Side-chain substitutions in a minibinder against a bacterial sigma factor

The surface covered by this binder was a mostly helical stretch of a bacterial sigma-70 family RNA polymerase sigma factor, where aromatic and aliphatic side chains lay among charged ones. The binder had 64 residues, arranged as two helices and a tail. Nothing was assayed, so all structures and effects on binding here are model predictions.

Target sequence: MRSDREELVRRILLDNYESYYRLAFSYVHQEADAMDIVQEGAYRAMLKADTLREEGFAETWVYRIMINEAKEFLRKNRREYETPDENLPAAEQYRDPDLREALHGLPEAERTLIILRYFEDRQLSEIAEILQENVNTVKSRLYRTLTKLRERLSVSA

Starting binder: MEESEEERIERIIERAEEEAEELLEYDGDDDDDDEDEYLELYEIHLYIFLGMYLLFASAGLPFR

Predicted complex (target, then binder):
Amino acid sequence: MRSDREELVRRILLDNYESYYRLAFSYVHQEADAMDIVQEGAYRAMLKADTLREEGFAETWVYRIMINEAKEFLRKNRREYETPDENLPAAEQYRDPDLREALHGLPEAERTLIILRYFEDRQLSEIAEILQENVNTVKSRLYRTLTKLRERLSVSA
Amino acid sequence: MEESEEERIERIIERAEEEAEELLEYDGDDDDDDEDEYLELYEIHLYIFLGMYLLFASAGLPFR
């Protein structure tokens, strides 16, 4: 019989599969790779379930595992995940940057903030728990990230 | 029931307004600069949510 912590983690994974898939897809923009990330993240979460110290933090803990797996996937596959660069030739400047390109131009920590807040619709307090940061720090960083995105999308200003 | 594209755009606009108000809301000053800051926040949120819509539509994922 599985431990109480393994059963809790399993239920979290099953109940939130679509959220984890959306999270992974937000990083990689490809269905197959997003599925691979979620599968590996789920495996790691089940493998480490006995290290969960407080059951009340299980959802946040699983999110952190999924975020780390997505970041690891991108790091291992950097050559395959090249994106249009803001430094590309003038031809790219003939079109408006889309959100995907703008997000790939952000540091991973800032990209994670946008994904958690707007793609996953998590409140700032939940994000603070996931990232293990103060809520006011998260809000300040989010505001700065939004300013940076605005500047990248509003080139002619 | 299927949502029309027009209804989705209206929800995106409403969400951008709500998010801009939420970020602006807060124990800061209530001076004239708030209108300009609101518009800046509204515009970036609108770009984010429209971009999300396009991204998830291309993958067949539902937009929240």

Each mutant was built on the best design so far, called the reference. Substituted residues always belong to the binder.

The first mutant combined Arg15Lys, Glu37Leu and Ile44Glu. Arg15 had bonded to target Asp121 and the Tyr118 backbone, Glu37 had hydrogen-bonded to target Tyr143, and Ile44 had rested on target Leu146 and Leu149. Predicted affinity fell sharply. No reliable pose emerged. A carboxylate among leucines was a plausible cause, though the lost polar bonds could also have mattered.

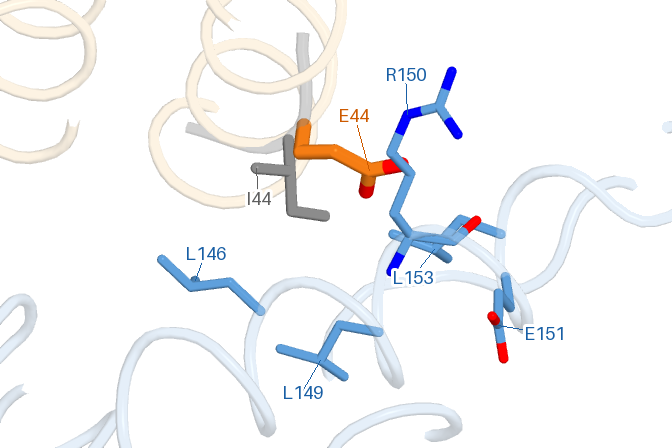
Ile44Glu overlaid on the reference pose near target Leu146, Leu149 and Arg150, with the old side chain gray, the new one orange and target residues blue. Each close-up shows one of several predicted models, with close polar atoms joined by dashes; the text follows the consensus of the predictions, so the two can differ.

Next came Leu23Asn, Phe49Tyr and Leu61Tyr. Leu23 had grazed target Lys139 and Leu146, Phe49 had leaned on target Tyr118, and Leu61 had lain against target Tyr21, Arg22 and Phe25. The computed effect on binding was a large reduction. The model could not place this mutant confidently. All three substitutions added polar groups, but their effects could not be separated.

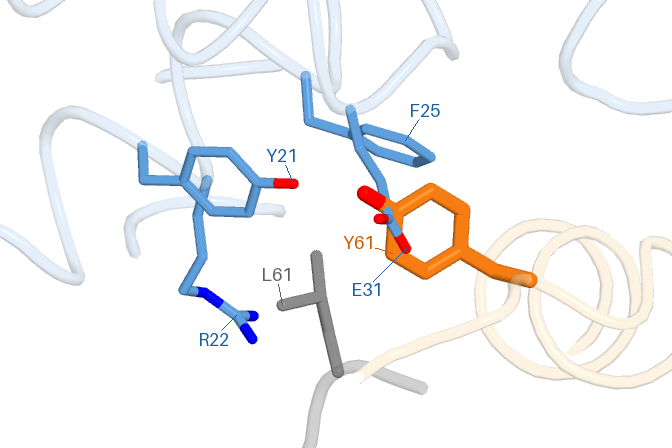
Leu61Tyr overlaid on the reference pose near target Tyr21, Arg22 and Phe25.

His45Asn replaced a histidine that both touched and hydrogen-bonded to target Tyr118. The modelled grip loosened greatly. With no trustworthy pose to inspect, I could only infer that the shorter amide served Tyr118 poorly in this background.

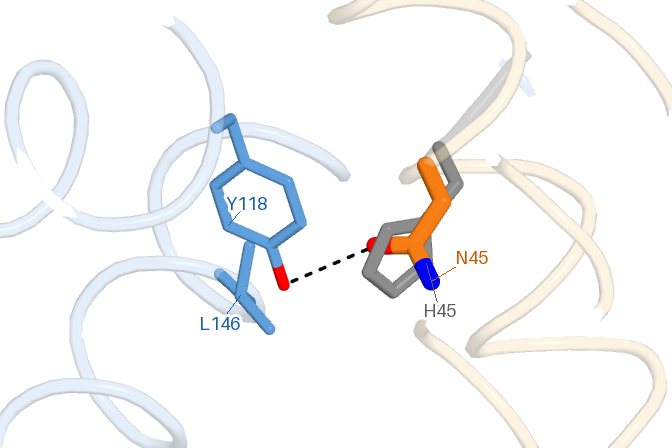
His45Asn beside target Tyr118 and Leu146.

Tyr26Phe removed the hydroxyl from a ring that had brushed target Lys139. Predicted affinity was about flat, and the starting design remained the reference. Phe26 settled against Lys139 while binder Leu41 lost touch with target Tyr143. The hydroxyl seemed dispensable.

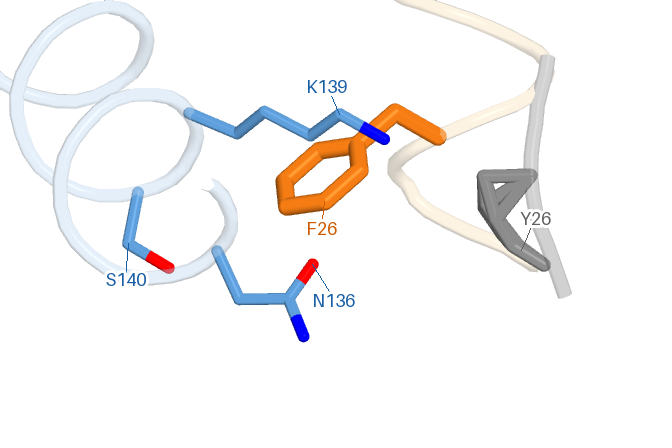
Tyr26Phe near target Asn136, Lys139 and Ser140, with the old binder overlaid on the new pose.

Tyr26Phe was then combined with Met52Ala and Leu55Ile. Besides the light contact at Tyr26, Met52 had covered target Tyr118 and Phe119, and Leu55 had met target Phe25. The predicted effect was an improvement, and this mutant became the reference. Phe26 had no stable contact and Ala52 kept only Phe119, but Ile55 reached target Phe25, His29, Arg100 and Phe119. Binder Ile48 gained target Ile114, while the Arg15 bond to the target backbone and the Glu22 salt bridge to target Arg117 disappeared. Since Tyr26Phe alone had been neutral, the other two may have let the second helix seat more closely.

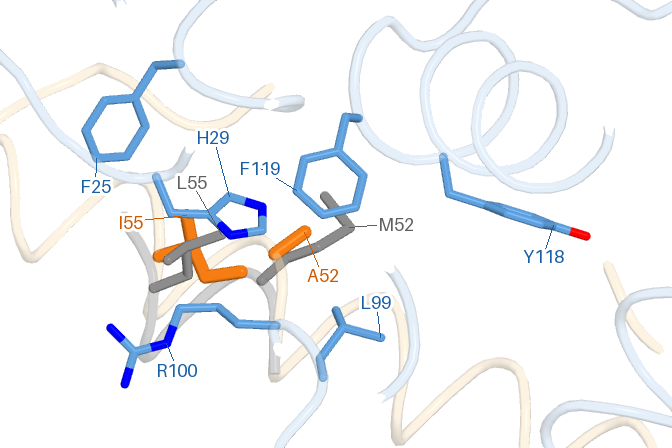
Leu55Ile and Met52Ala among target Phe25, His29, Arg100, Tyr118 and Phe119.

His45Asn was tried again on this background, where the histidine still touched and bonded to target Tyr118. The modelled grip tightened, and the substitution joined the reference. Asn45 preserved both interactions, and binder Arg15, Glu19 and Glu22 gained packing against target Asp121, Arg117 and Leu124, respectively. The same substitution had thus given opposite predictions, perhaps because a smaller residue fitted only once the neighboring packing had changed.

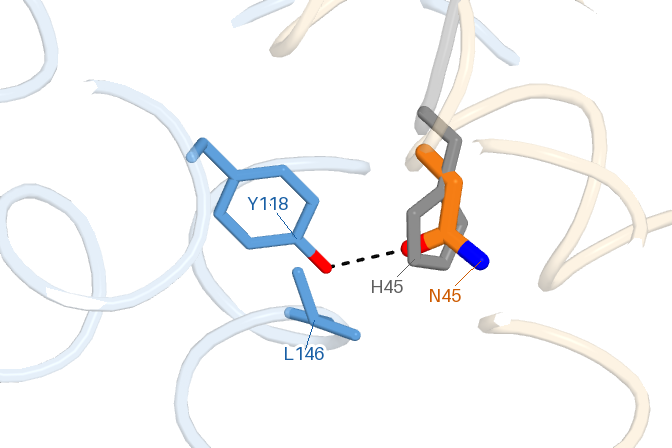
His45Asn with target Tyr118 and Leu146.

Glu40Ser shortened a side chain that had lain along target Arg150. Computed affinity stayed about level, so it was not kept. Ser40 hydrogen-bonded to Arg150, apparently an even trade for the lost packing.

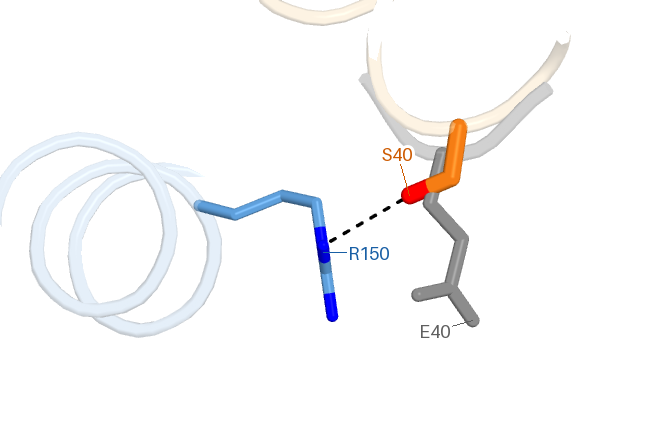
Glu40Ser next to target Arg150.

Leu61Lys changed the tail residue resting on target Tyr21 and Phe25. The effect on predicted binding was a steep reduction. Lys61 found no lasting partner, binder Ile55 lost target Phe25, and Ile48 lost target Leu99. A charged side chain probably could not hold the tail on this aromatic patch.

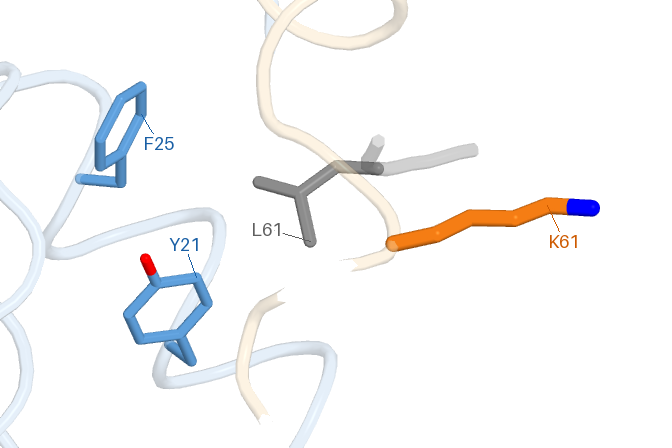
Leu61Lys near target Tyr21 and Phe25.

Glu37Ile, Tyr47Lys and Ala52Ile came together. Glu37 had bonded to target Tyr143, Tyr47 had bonded to the target Pro97 backbone and touched Leu153 and Val155, and Ala52 had met target Phe119. The predicted grip loosened greatly. Ile37 made no steady contact, Lys47 kept only Leu153, and Ile52 touched Tyr118 as well as Phe119. Lost hydrogen bonds or renewed bulk at 52 could each have been responsible.

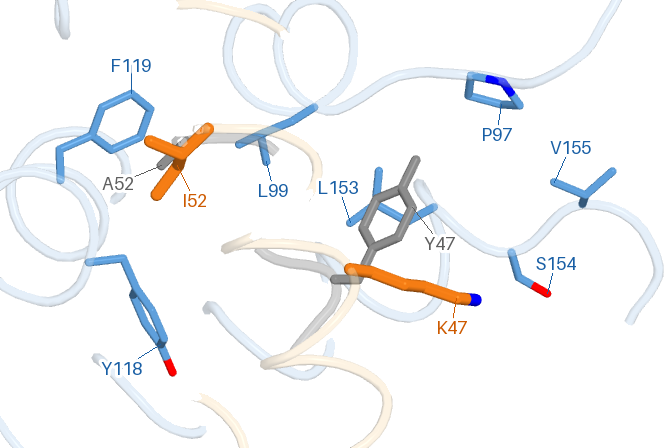
Tyr47Lys and Ala52Ile near target Pro97, Tyr118, Phe119, Leu153 and Val155.

Ile48Glu altered a residue nestled among target Leu99, Ile114 and Tyr118. Modelled affinity dropped steeply. No dependable pose was found, most likely because burying a charge in that greasy pocket cost too much.

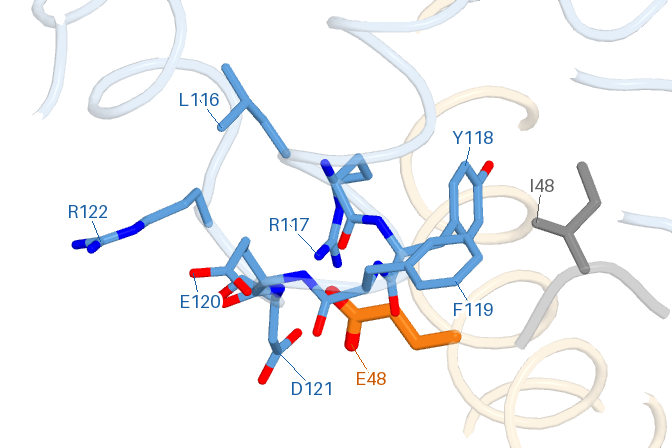
Ile48Glu overlaid on the reference pose near target Arg117, Tyr118 and Phe119.

Asn45Val, Tyr47Phe and Phe56Met followed. Asn45 had bonded to target Tyr118, Tyr47 to the target Pro97 backbone, and Phe56 had contacted target Arg22, Phe25 and Phe119. The computed effect was a large reduction in binding. The placement was uncertain. Two hydrogen-bonding groups and an aromatic ring had gone at once, so none could be singled out.

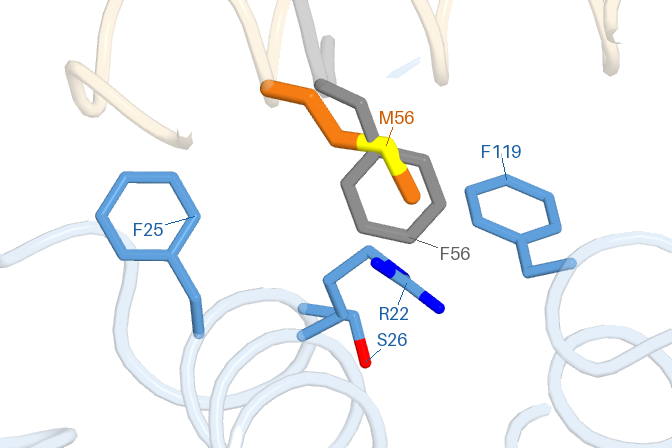
Phe56Met near target Arg22, Phe25 and Phe119.

Another mutant carried Phe49Tyr, Ile55Val and Phe56Thr. Phe49 had touched target Tyr118, while Ile55 and Phe56 had shared target Phe25 and Phe119, among other neighbors. The expected grip became far looser. Tyr49 still met Tyr118, but Val55 lost target His29 and Leu99, Thr56 kept only target Arg22, and binder Leu61 left Phe25. The smaller side chains probably underfilled this patch, and a new salt bridge from binder Glu22 to target Lys139 did not compensate.

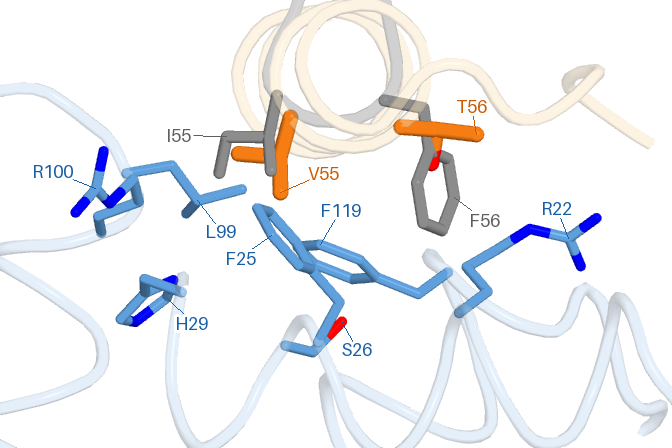
Ile55Val and Phe56Thr among target Arg22, Phe25, His29, Leu99 and Phe119.

Asp27Leu, Tyr47Pro and Phe49Tyr were tested together. Asp27 had had no regular partner, Tyr47 had engaged target Pro97, Leu153 and Val155, and Phe49 had met target Tyr118. Predicted affinity was far down. No convincing complex formed. Proline within a helix was the obvious suspect, although Phe49Tyr had now appeared in three poor mutants without being tested alone.

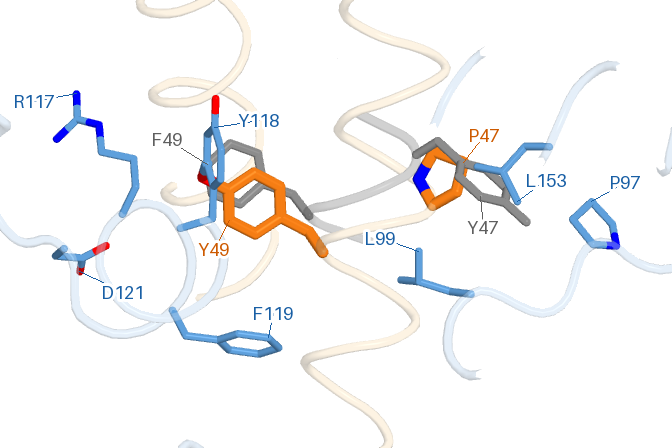
Phe49Tyr and Tyr47Pro near target Pro97, Tyr118 and Leu153.

Pro62Met changed a tail residue whose backbone hydrogen-bonded to target Arg22. The modelled effect was a severe reduction in binding. The pose became unreliable. Methionine could make the same backbone bond, so proline's rigidity may have been what positioned the tail.

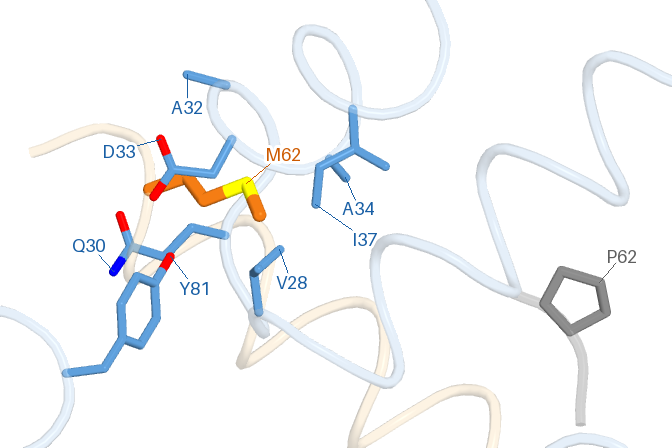
Pro62Met overlaid on the reference pose, with target Val28, Gln30 and Ala32.

Leu23Thr replaced a leucine in glancing contact with target Leu124, Lys139, Leu142 and Leu146. The predicted grip weakened greatly. No pose was well supported, and such light contacts hardly explained the loss. Leucine may also have stabilized the binder's fold, which a polar, helix-disfavoring threonine would do less well.

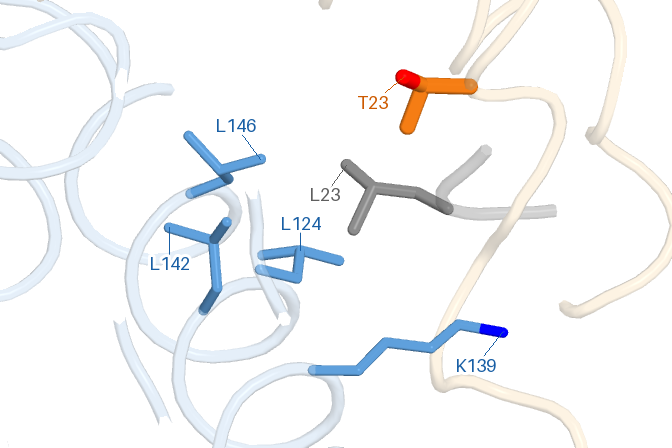
Leu23Thr overlaid on the reference pose near target Leu124, Lys139, Leu142 and Leu146.

Glu19Leu removed a glutamate that lay against target Arg117 and formed a salt bridge with it. Computed affinity went up, making this the reference. Leu19 contacted both Arg117 and target Tyr118, and binder Leu23 settled onto target Leu142. Covering the ring and the arginine's aliphatic stem was apparently worth more than the charge pair.

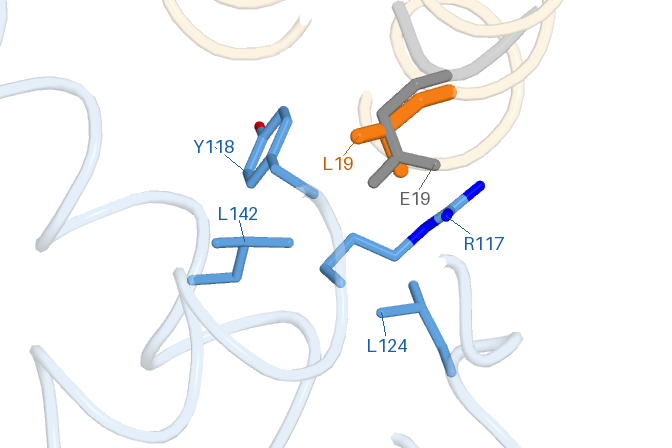
Glu19Leu among target Arg117, Tyr118, Leu124 and Leu142.

Ala59Leu enlarged a residue touching target Phe25. The predicted effect was a reduction in binding, and the reference stood. Leu59 still touched Phe25, but binder Leu61 no longer did, suggesting that the added bulk displaced a useful neighbor.

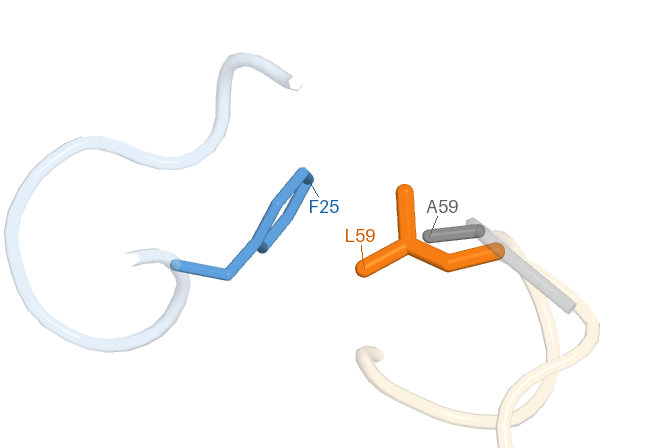
Ala59Leu beside target Phe25.

The best design overall carried Glu19Leu, Tyr26Phe, His45Asn, Met52Ala and Leu55Ile. Its predicted binding was far better than that of the start, with a confidently modelled interface.

Final binder: MEESEEERIERIIERAEELAEELLEFDGDDDDDDEDEYLELYEINLYIFLGAYLIFASAGLPFR

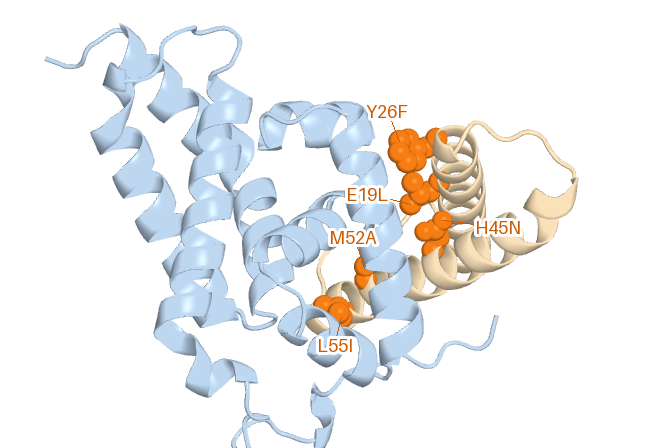
The final complex, with the target pale blue, the binder pale orange and side chains that differ from the start as orange spheres.

Overall, the predictions favored close, largely nonpolar coverage of two target patches. Around target Ile114, Tyr118 and Phe119, they favored binder Leu19 and Ile48, with Asn45 supplying a hydrogen bond only in the repacked background. Around target Tyr21, Arg22 and Phe25, they favored a small Ala59, a hydrophobic Leu61 and a rigid Pro62. Leu23 also mattered despite its light contacts. Ala52 and Ile55 were favored together, while the case for keeping Glu37, Ile44, Tyr47, Phe49 and Phe56 rested on combined mutants. Positions 26 and 40 tolerated the changes tried. The things to avoid, by these predictions, were charges at 48 or 61, extra bulk at 59, threonine at 23 and loss of the tail proline, and probably also shrinking 55 and 56 or putting proline into the second helix.